# Changing a nanobody against a Eubacteriales DNA-binding protein

The target is a DNA-binding protein from Eubacteriales.

Target sequence: MYNRLLNAMKEKNITITQIANLLGCRVATASDKINGVVDCGFYFDEATKIKNVFFPEYDIEYLFQREKRIA

Starting nanobody, numbered sequentially along the chain: QVQLVESGGGVVQTGDSLMLSCTVSGHTLSDITVGWFRQTPRKQREFVAAILGRYNITIYGNSVKGRFTVSRDNAKNMVYLRMNSLKPEDTAVYFCAVDLNLERSPFYPRYYNYWGQGTQVTVSS

The two are predicted to dock like this:
């Protein structure tokens, strides 16, 4: 789960739909990655694109740090 | 070579609507980012809105969100900024600009390769 990304999106009013359009994927795919529904996260090139376009002021390692898995 | 011509500026009253146009020559709108910036005396250029061509993503500055809408007409190579519920704080010279790189932030004026001359918008109390 990418909590830091979700918080940044809320602060800047960036939607999951905008993320999905940037990556060329379905909204559900982007949502599942962001919310930790699936084990695979964003690839580095995907994370770099999101950071560079929407969140240039954020550190990429901070922004895409995942929460530890909840058992 | 890209050239940009803004139009549609003028003097309006608080609460009015106005639509700015930007005619883009020399490039296809789907291949570029078109951004709208505004500048008042003594302040740096402020990001207003952008439309990211290939992605068809619109992005708005916090001060204008919910009031302004950016759109485009690809056949006419024109980008529009519809400004609703105008306030005196919106008084500025409005510029359209083009960034040829779709992979970088629309927020920073230094990333834009080409700029229009600007059009004045004045909102009276």
């Amino acid at each position: 789960m990418y909590n830091r990304l979700l918080n940044a999106m809320k602060e800047k009013n960036i939607t999951i739909t905008q993320i999905a359009n940037l990556l060329g994927c379905r909204v559900a795919t982007a949502s599942d990655k962001i919310n930790g529904v699936v084990d695979c996260g964003f690839y580095f090139d995907e994370a770099t694109k999101i950071k560079n376009v929407f969140f240039p002021e954020y550190d990429i390692e901070y922004l895409f740090q995942r929460e530890k898995r909840i058992a | 070579q890209v050239q940009l011509v803004e139009s549609g500026g003028g003097v309006v009253q608080t609460g009015d609507s106005l639509m700015l146009s930007c005619t883009v020559s020399g490039h296809t709108l789907s291949d570029i980012t078109v951004g709208w910036f505004r500048q008042t005396p003594r302040k740096q250029r402020e990001f207003v809105a952008a439309i990211l061509g290939r992605y068809n993503i619109t992005i708005y500055g916090n001060s204008v969100k919910g009031r302004f809408t950016v759109s485009r007409d690809n056949a006419k190579n024109m980008v529009y900024l519809r400004m609703n519920s105008l306030k005196p704080e919106d008084t500025a010279v409005y510029f359209c600009a083009v960034d040829l790189n779709l992979e970088r932030s629309p927020f920073y004026p230094r990333y834009y390769n080409y700029w229009g001359q600007g059009t004045q918008v004045t909102v009276s109390s």

Every structure and binding effect described here is computed, not measured.

## Trial 1

What do I57L in CDR2 and E103F in CDR3 do to the starting design?

Prediction: The pair is predicted to be severely damaging. The binder's Ile57 lies against target Gln18, Asn21, Leu22 and Phe54, and its Glu103 forms a salt bridge with Lys49. Leucine branches differently and phenylalanine has no charge, so either could be responsible. No reliable pose emerges.

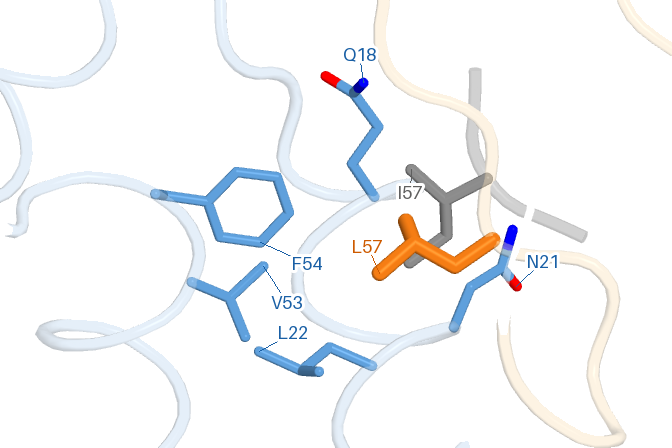
I57L near target Gln18, Leu22 and Phe54, with the old side chain gray, the new one orange and target residues blue. These views use one predicted model apiece and draw its polar contacts as dashes; only those that persist from model to model count as bonds in the text.

## Trial 2

How do R104K and Y108A in CDR3 fare?

Prediction: The variant scores below the working design, still the starting sequence. Lys104 grazes target Asn52, much as arginine did, but Ala108 loses the ring's contact with target Pro56. The binder's Glu103 salt bridge also disappears. The lost ring is a plausible but unisolated cause.

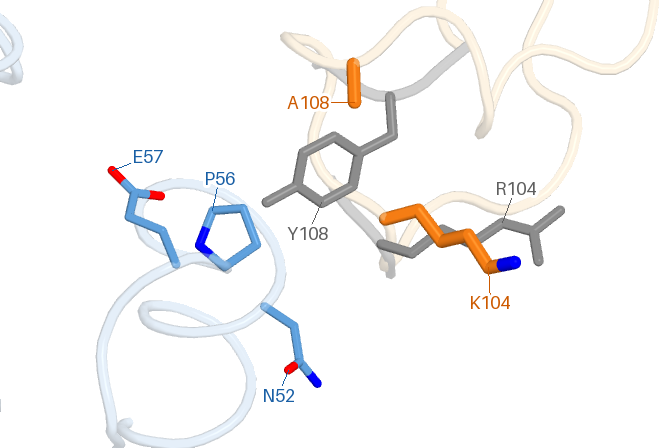
R104K and Y108A near target Asn52, Pro56 and Glu57.

## Trial 3

What follows from Y55N in CDR2 with P106A in CDR3?

Prediction: The predicted effect is strongly negative. The binder's Tyr55 rests against target Leu22 and hydrogen-bonds to Lys49, while its Pro106 touches Val53. Asparagine is shorter and alanine loosens the loop, which may explain why the complex cannot be confidently placed.

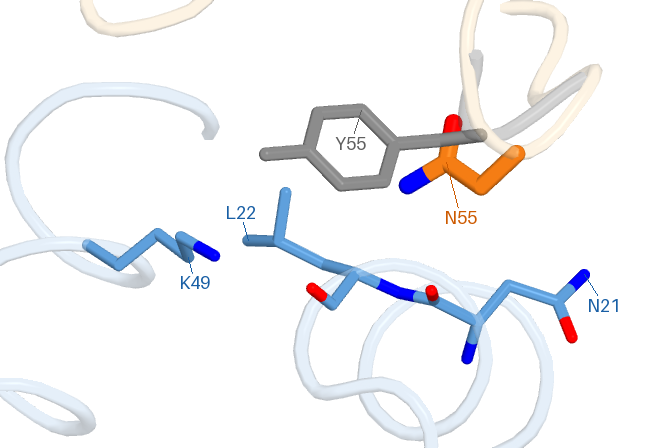
Y55N, superimposed on the earlier pose, near target Asn21, Leu22 and Lys49.

## Trial 4

What happens with S105K and Y108I?

Prediction: These changes are predicted to be highly deleterious, leaving no dependable pose. The binder's Ser105 makes a backbone-to-backbone hydrogen bond with target Asn52 and, like Tyr108, touches Pro56. Lysine may crowd this close approach, and isoleucine lacks a flat ring.

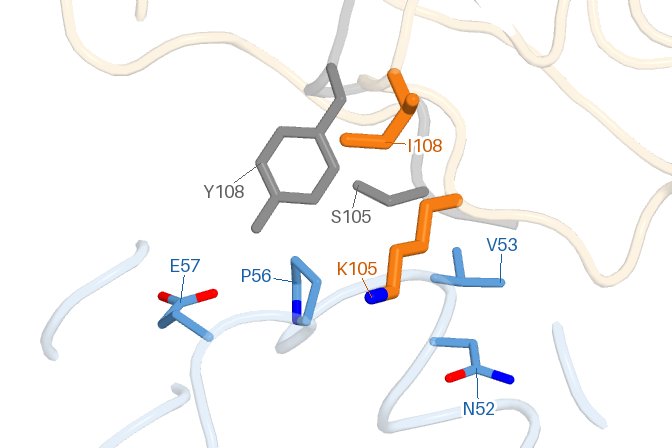
S105K and Y108I near target Asn52, Val53 and Pro56.

## Trial 5

How does CDR3 respond to L102N and P106W?

Prediction: The variant scores far below the working design, and its placement is uncertain. The binder's Leu102 only brushes target Val53, whereas Pro106 sits against it. Bulky tryptophan could disturb both that fit and the loop's shape, though asparagine may contribute.

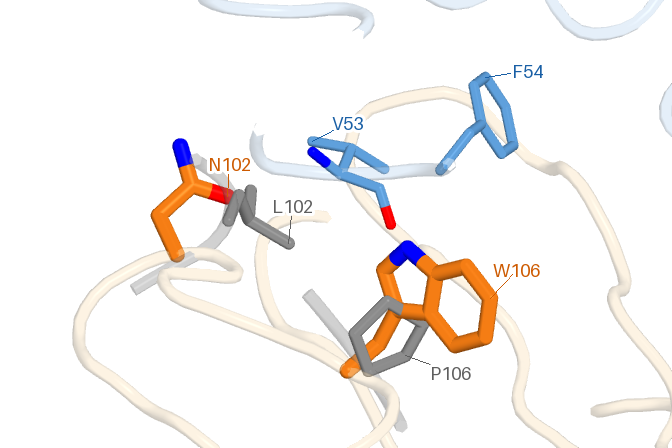
P106W and L102N, superimposed on the earlier pose, near target Val53 and Phe54.

## Trial 6

What is the effect of Y55F and I57V in CDR2?

Prediction: Together they are predicted to be very damaging. Phenylalanine lacks the hydroxyl available to bond with target Lys49, and valine offers less surface to the patch around Leu22 and Phe54. No trustworthy pose remains, suggesting that at least one of these small features matters.

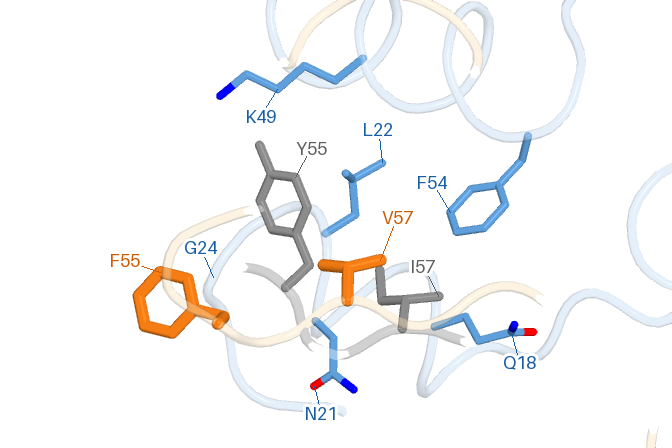
I57V and Y55F near target Gln18, Leu22, Lys49 and Phe54.

## Trial 7

What does F107Y in CDR3 do on its own?

Prediction: It is predicted to be advantageous and enters the working design. Tyrosine lies against target Lys12, Phe54 and Pro56, just as phenylalanine did. Its hydroxyl may suit the polar edge of this patch, but the ring's unchanged partners do not explain the gain.

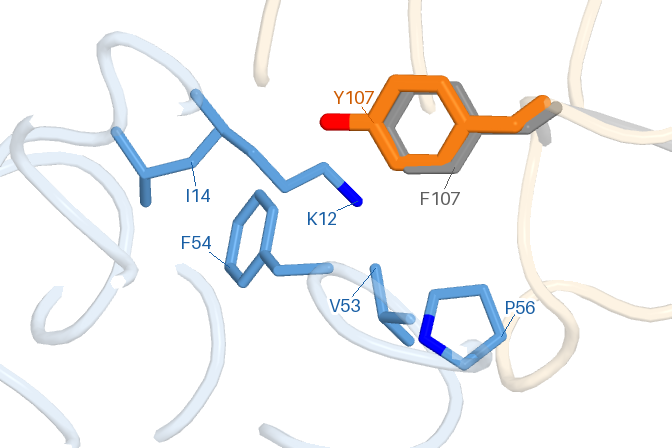
F107Y near target Lys12, Phe54 and Pro56.

## Trial 8

How do T58S in CDR2 and Y108S compare with the working design?

Prediction: The predicted effect is negative. Ser58 keeps threonine's backbone hydrogen bond to target Gln18, but Ser108 loses Pro56. The binder also loses a hydrogen bond from Lys65 to Asn13, and Ser105's contacts with Val53. As in trial 2, a small residue at 108 may be the problem.

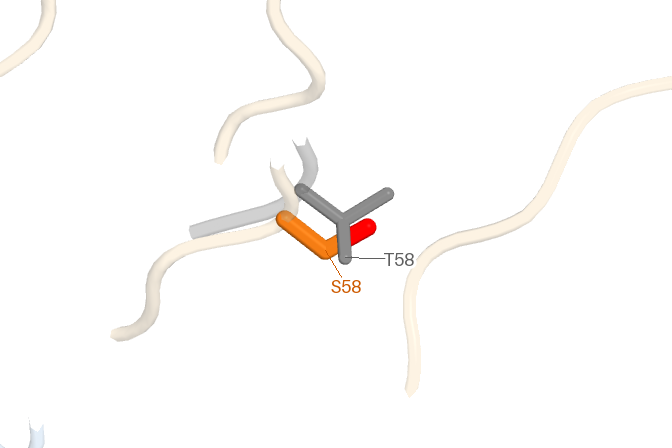
T58S, with no target residue close enough to be drawn.

## Trial 9

What comes of R104G and N113D in CDR3?

Prediction: The pair is predicted to be strongly deleterious, with no credible pose. The binder's Arg104 only skims target Asn52 and Val53, and Asn113 has no steady partner, so direct contacts explain little. Glycine's flexibility or the added negative charge might unsettle the loop.

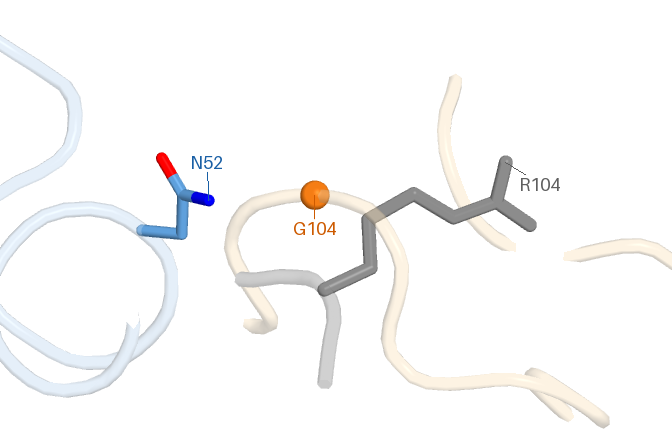
R104G, superimposed on the earlier pose, near target Asn52.

## Trial 10

What if N113D accompanies Y107F?

Prediction: This variant scores below the working design. Phe107 retains target Lys12 and Phe54 but loses Pro56, and position 113 still makes no lasting contact. The result agrees with trial 7's preference for tyrosine, although aspartate may share the blame.

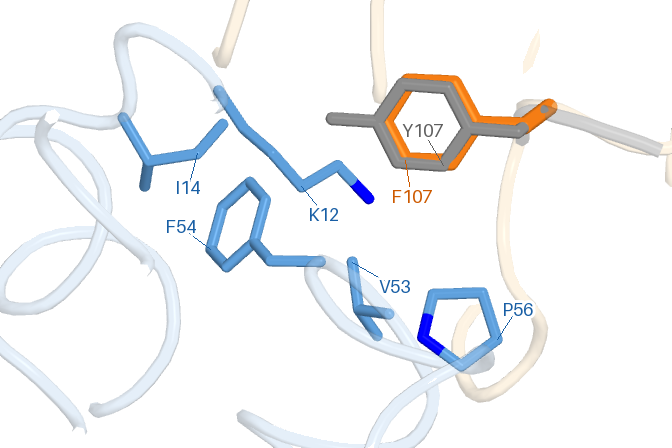
Y107F near target Lys12, Phe54 and Pro56.

## Trial 11

How do Y55D and E103K fare?

Prediction: Their predicted effect is sharply negative, and the pose is unresolved. Asp55 removes the ring that touches target Leu22. Lys103 replaces a salt-bridge partner of target Lys49 with a like charge, which could repel it.

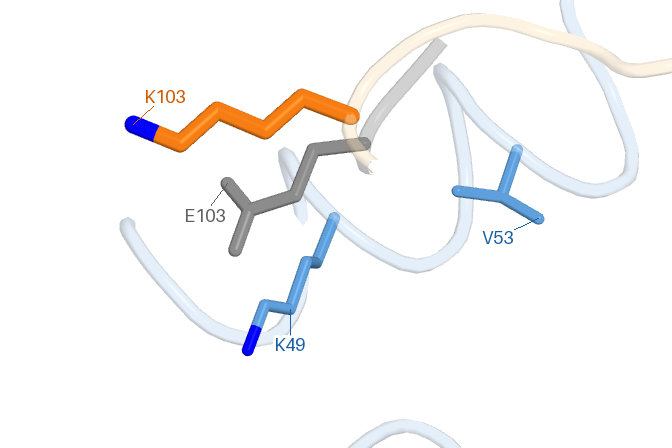
E103K, superimposed on the earlier pose, near target Lys49 and Val53.

## Trial 12

What do S105Y and Y108F do?

Prediction: They are predicted to be severely damaging, and no convincing complex forms. The binder's Ser105 hydrogen-bonds to the backbones of target Asn52 and Val53, where tyrosine may be too large. Phe108 keeps a ring that could meet Pro56, but its missing hydroxyl might also matter.

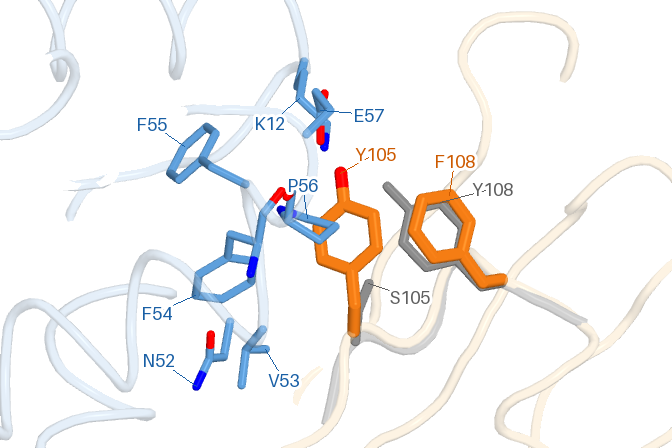
S105Y and Y108F, superimposed on the earlier pose, near target Asn52, Val53 and Pro56.

## Trial 13

What follows from L102E and E103D?

Prediction: The pair is predicted to be beneficial, and both join the working design. Glu102 gives up leucine's faint contact with target Val53. The shorter Asp103 loses the salt bridge and only brushes Lys49, Asn52 and Val53, while the binder's Ser105 no longer rests against Val53. These losses do not explain the gain, though extra negative charge near Lys49 might help.

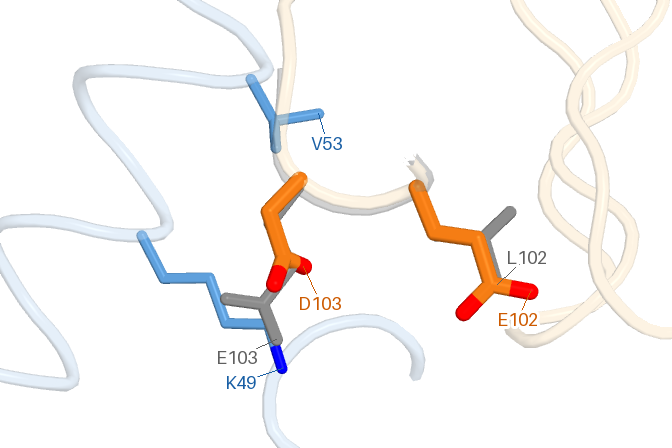
E103D and L102E near target Lys49 and Val53.

## Trial 14

What does Y111N in CDR3 do alone?

Prediction: It is predicted to be neutral and is not kept. Neither side chain steadily touches the target, which fits the outcome. The binder's Ser105 regains its contact with target Val53, to no evident benefit.

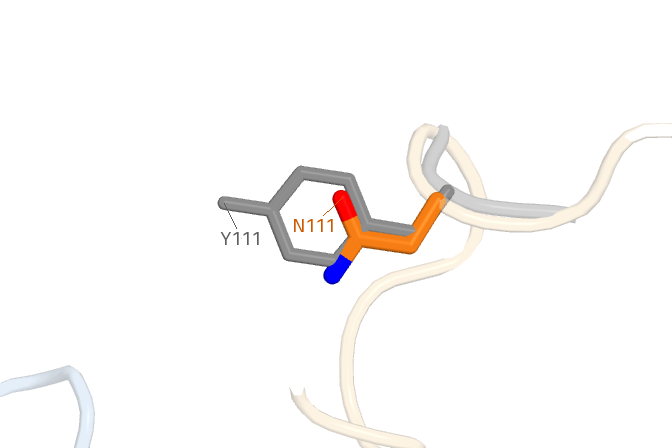
Y111N, with no target residue close enough to be drawn.

## Trial 15

What happens with Y55D and S105N?

Prediction: The variant scores far below the working design and binds in a different modelled pose. Asp55 trades target Leu22 and Lys49 for a salt bridge with Arg4. Asn105 leaves Asn52, Val53 and Pro56 to hydrogen-bond with target Tyr58. The new polar contacts apparently cannot replace the original fit.

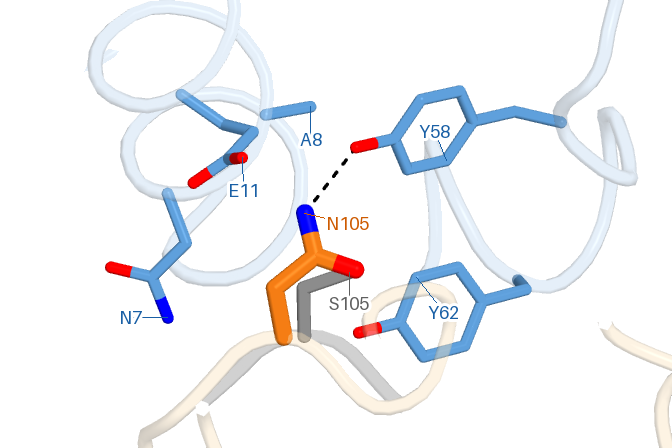
S105N, with the two designs superimposed, near target Glu11, Tyr58 and Tyr62.

## Trial 16

How does S105A fare together with Y111N?

Prediction: The predicted effect is positive, and the working design takes both changes. Ala105 loses serine's hydrogen bond to target Val53, but keeps the backbone bond to Asn52 and nestles against Val53 and Pro56. The binder's Tyr107 gains a hydrogen bond to the Phe54 backbone, while Tyr55 packs less against Lys49 and Pro106 leaves Val53.

Asn111 still has no steady partner and is neutral alone in trial 14. The gain therefore probably comes from alanine, whose methyl suits a tight, nonpolar spot.

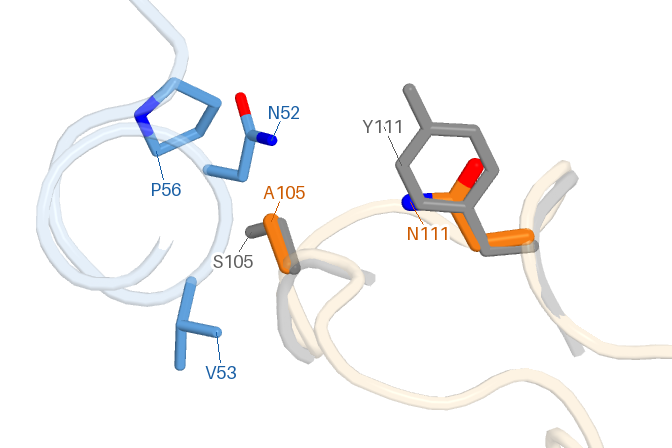
S105A and Y111N near target Asn52, Val53 and Pro56.

## Trial 17

What is the effect of Y108R?

Prediction: It is predicted to be highly deleterious and is not kept. Arginine still touches target Pro56, and the binder's Pro106 regains Val53, so the contacts do not explain the drop. A flexible, charged chain may be a poor substitute for a ring against proline.

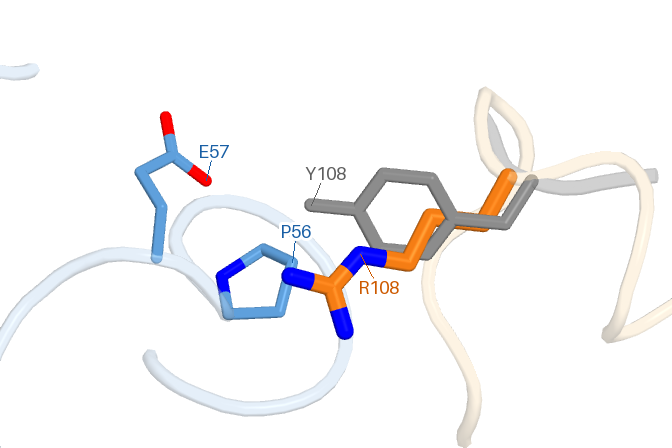
Y108R near target Pro56 and Glu57.

## What the target wants from a binder

The best design is that of trial 16, carrying L102E, E103D, S105A, F107Y and Y111N. It scores far above the start, with moderate confidence in its predicted interface.

Final sequence: QVQLVESGGGVVQTGDSLMLSCTVSGHTLSDITVGWFRQTPRKQREFVAAILGRYNITIYGNSVKGRFTVSRDNAKNMVYLRMNSLKPEDTAVYFCAVDLNEDRAPYYPRNYNYWGQGTQVTVSS

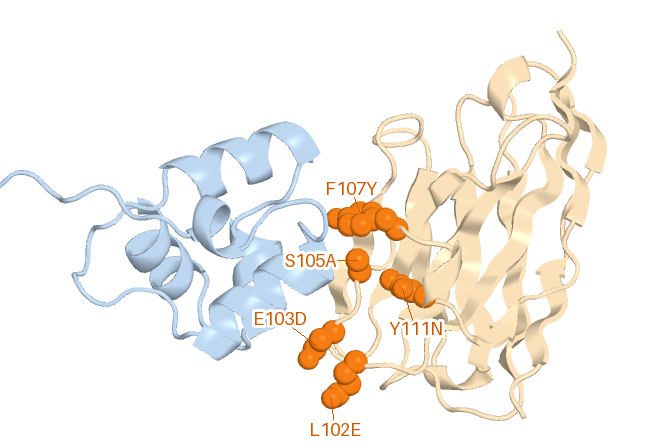
The final complex, with the target pale blue, the binder pale orange and changed side chains as orange spheres.

In CDR3, the predictions favor a small residue, best alanine, at 105, where the backbone bonds to target Asn52. They favor tyrosine at 107, against Lys12, Phe54 and Pro56, and at 108, also against Pro56. Acidic residues at 102 and 103 do well together, with 103 near Lys49, though a salt bridge is not required. Position 111 accepts tyrosine or asparagine.

In CDR2, the predictions favor keeping Tyr55 against target Leu22 and Lys49, and Ile57 against Gln18, Asn21, Leu22 and Phe54. The binder's Thr58 backbone, Ile59 and framework Lys65 add contacts with Gln18, Phe54 and Asn13, respectively.

The predictions disfavor arginine at 108. They also argue against larger residues at 105, small ones at 108, phenylalanine or lysine at 103, glycine at 104, and replacing Tyr55, Ile57 or Pro106, although these warnings rest on paired changes.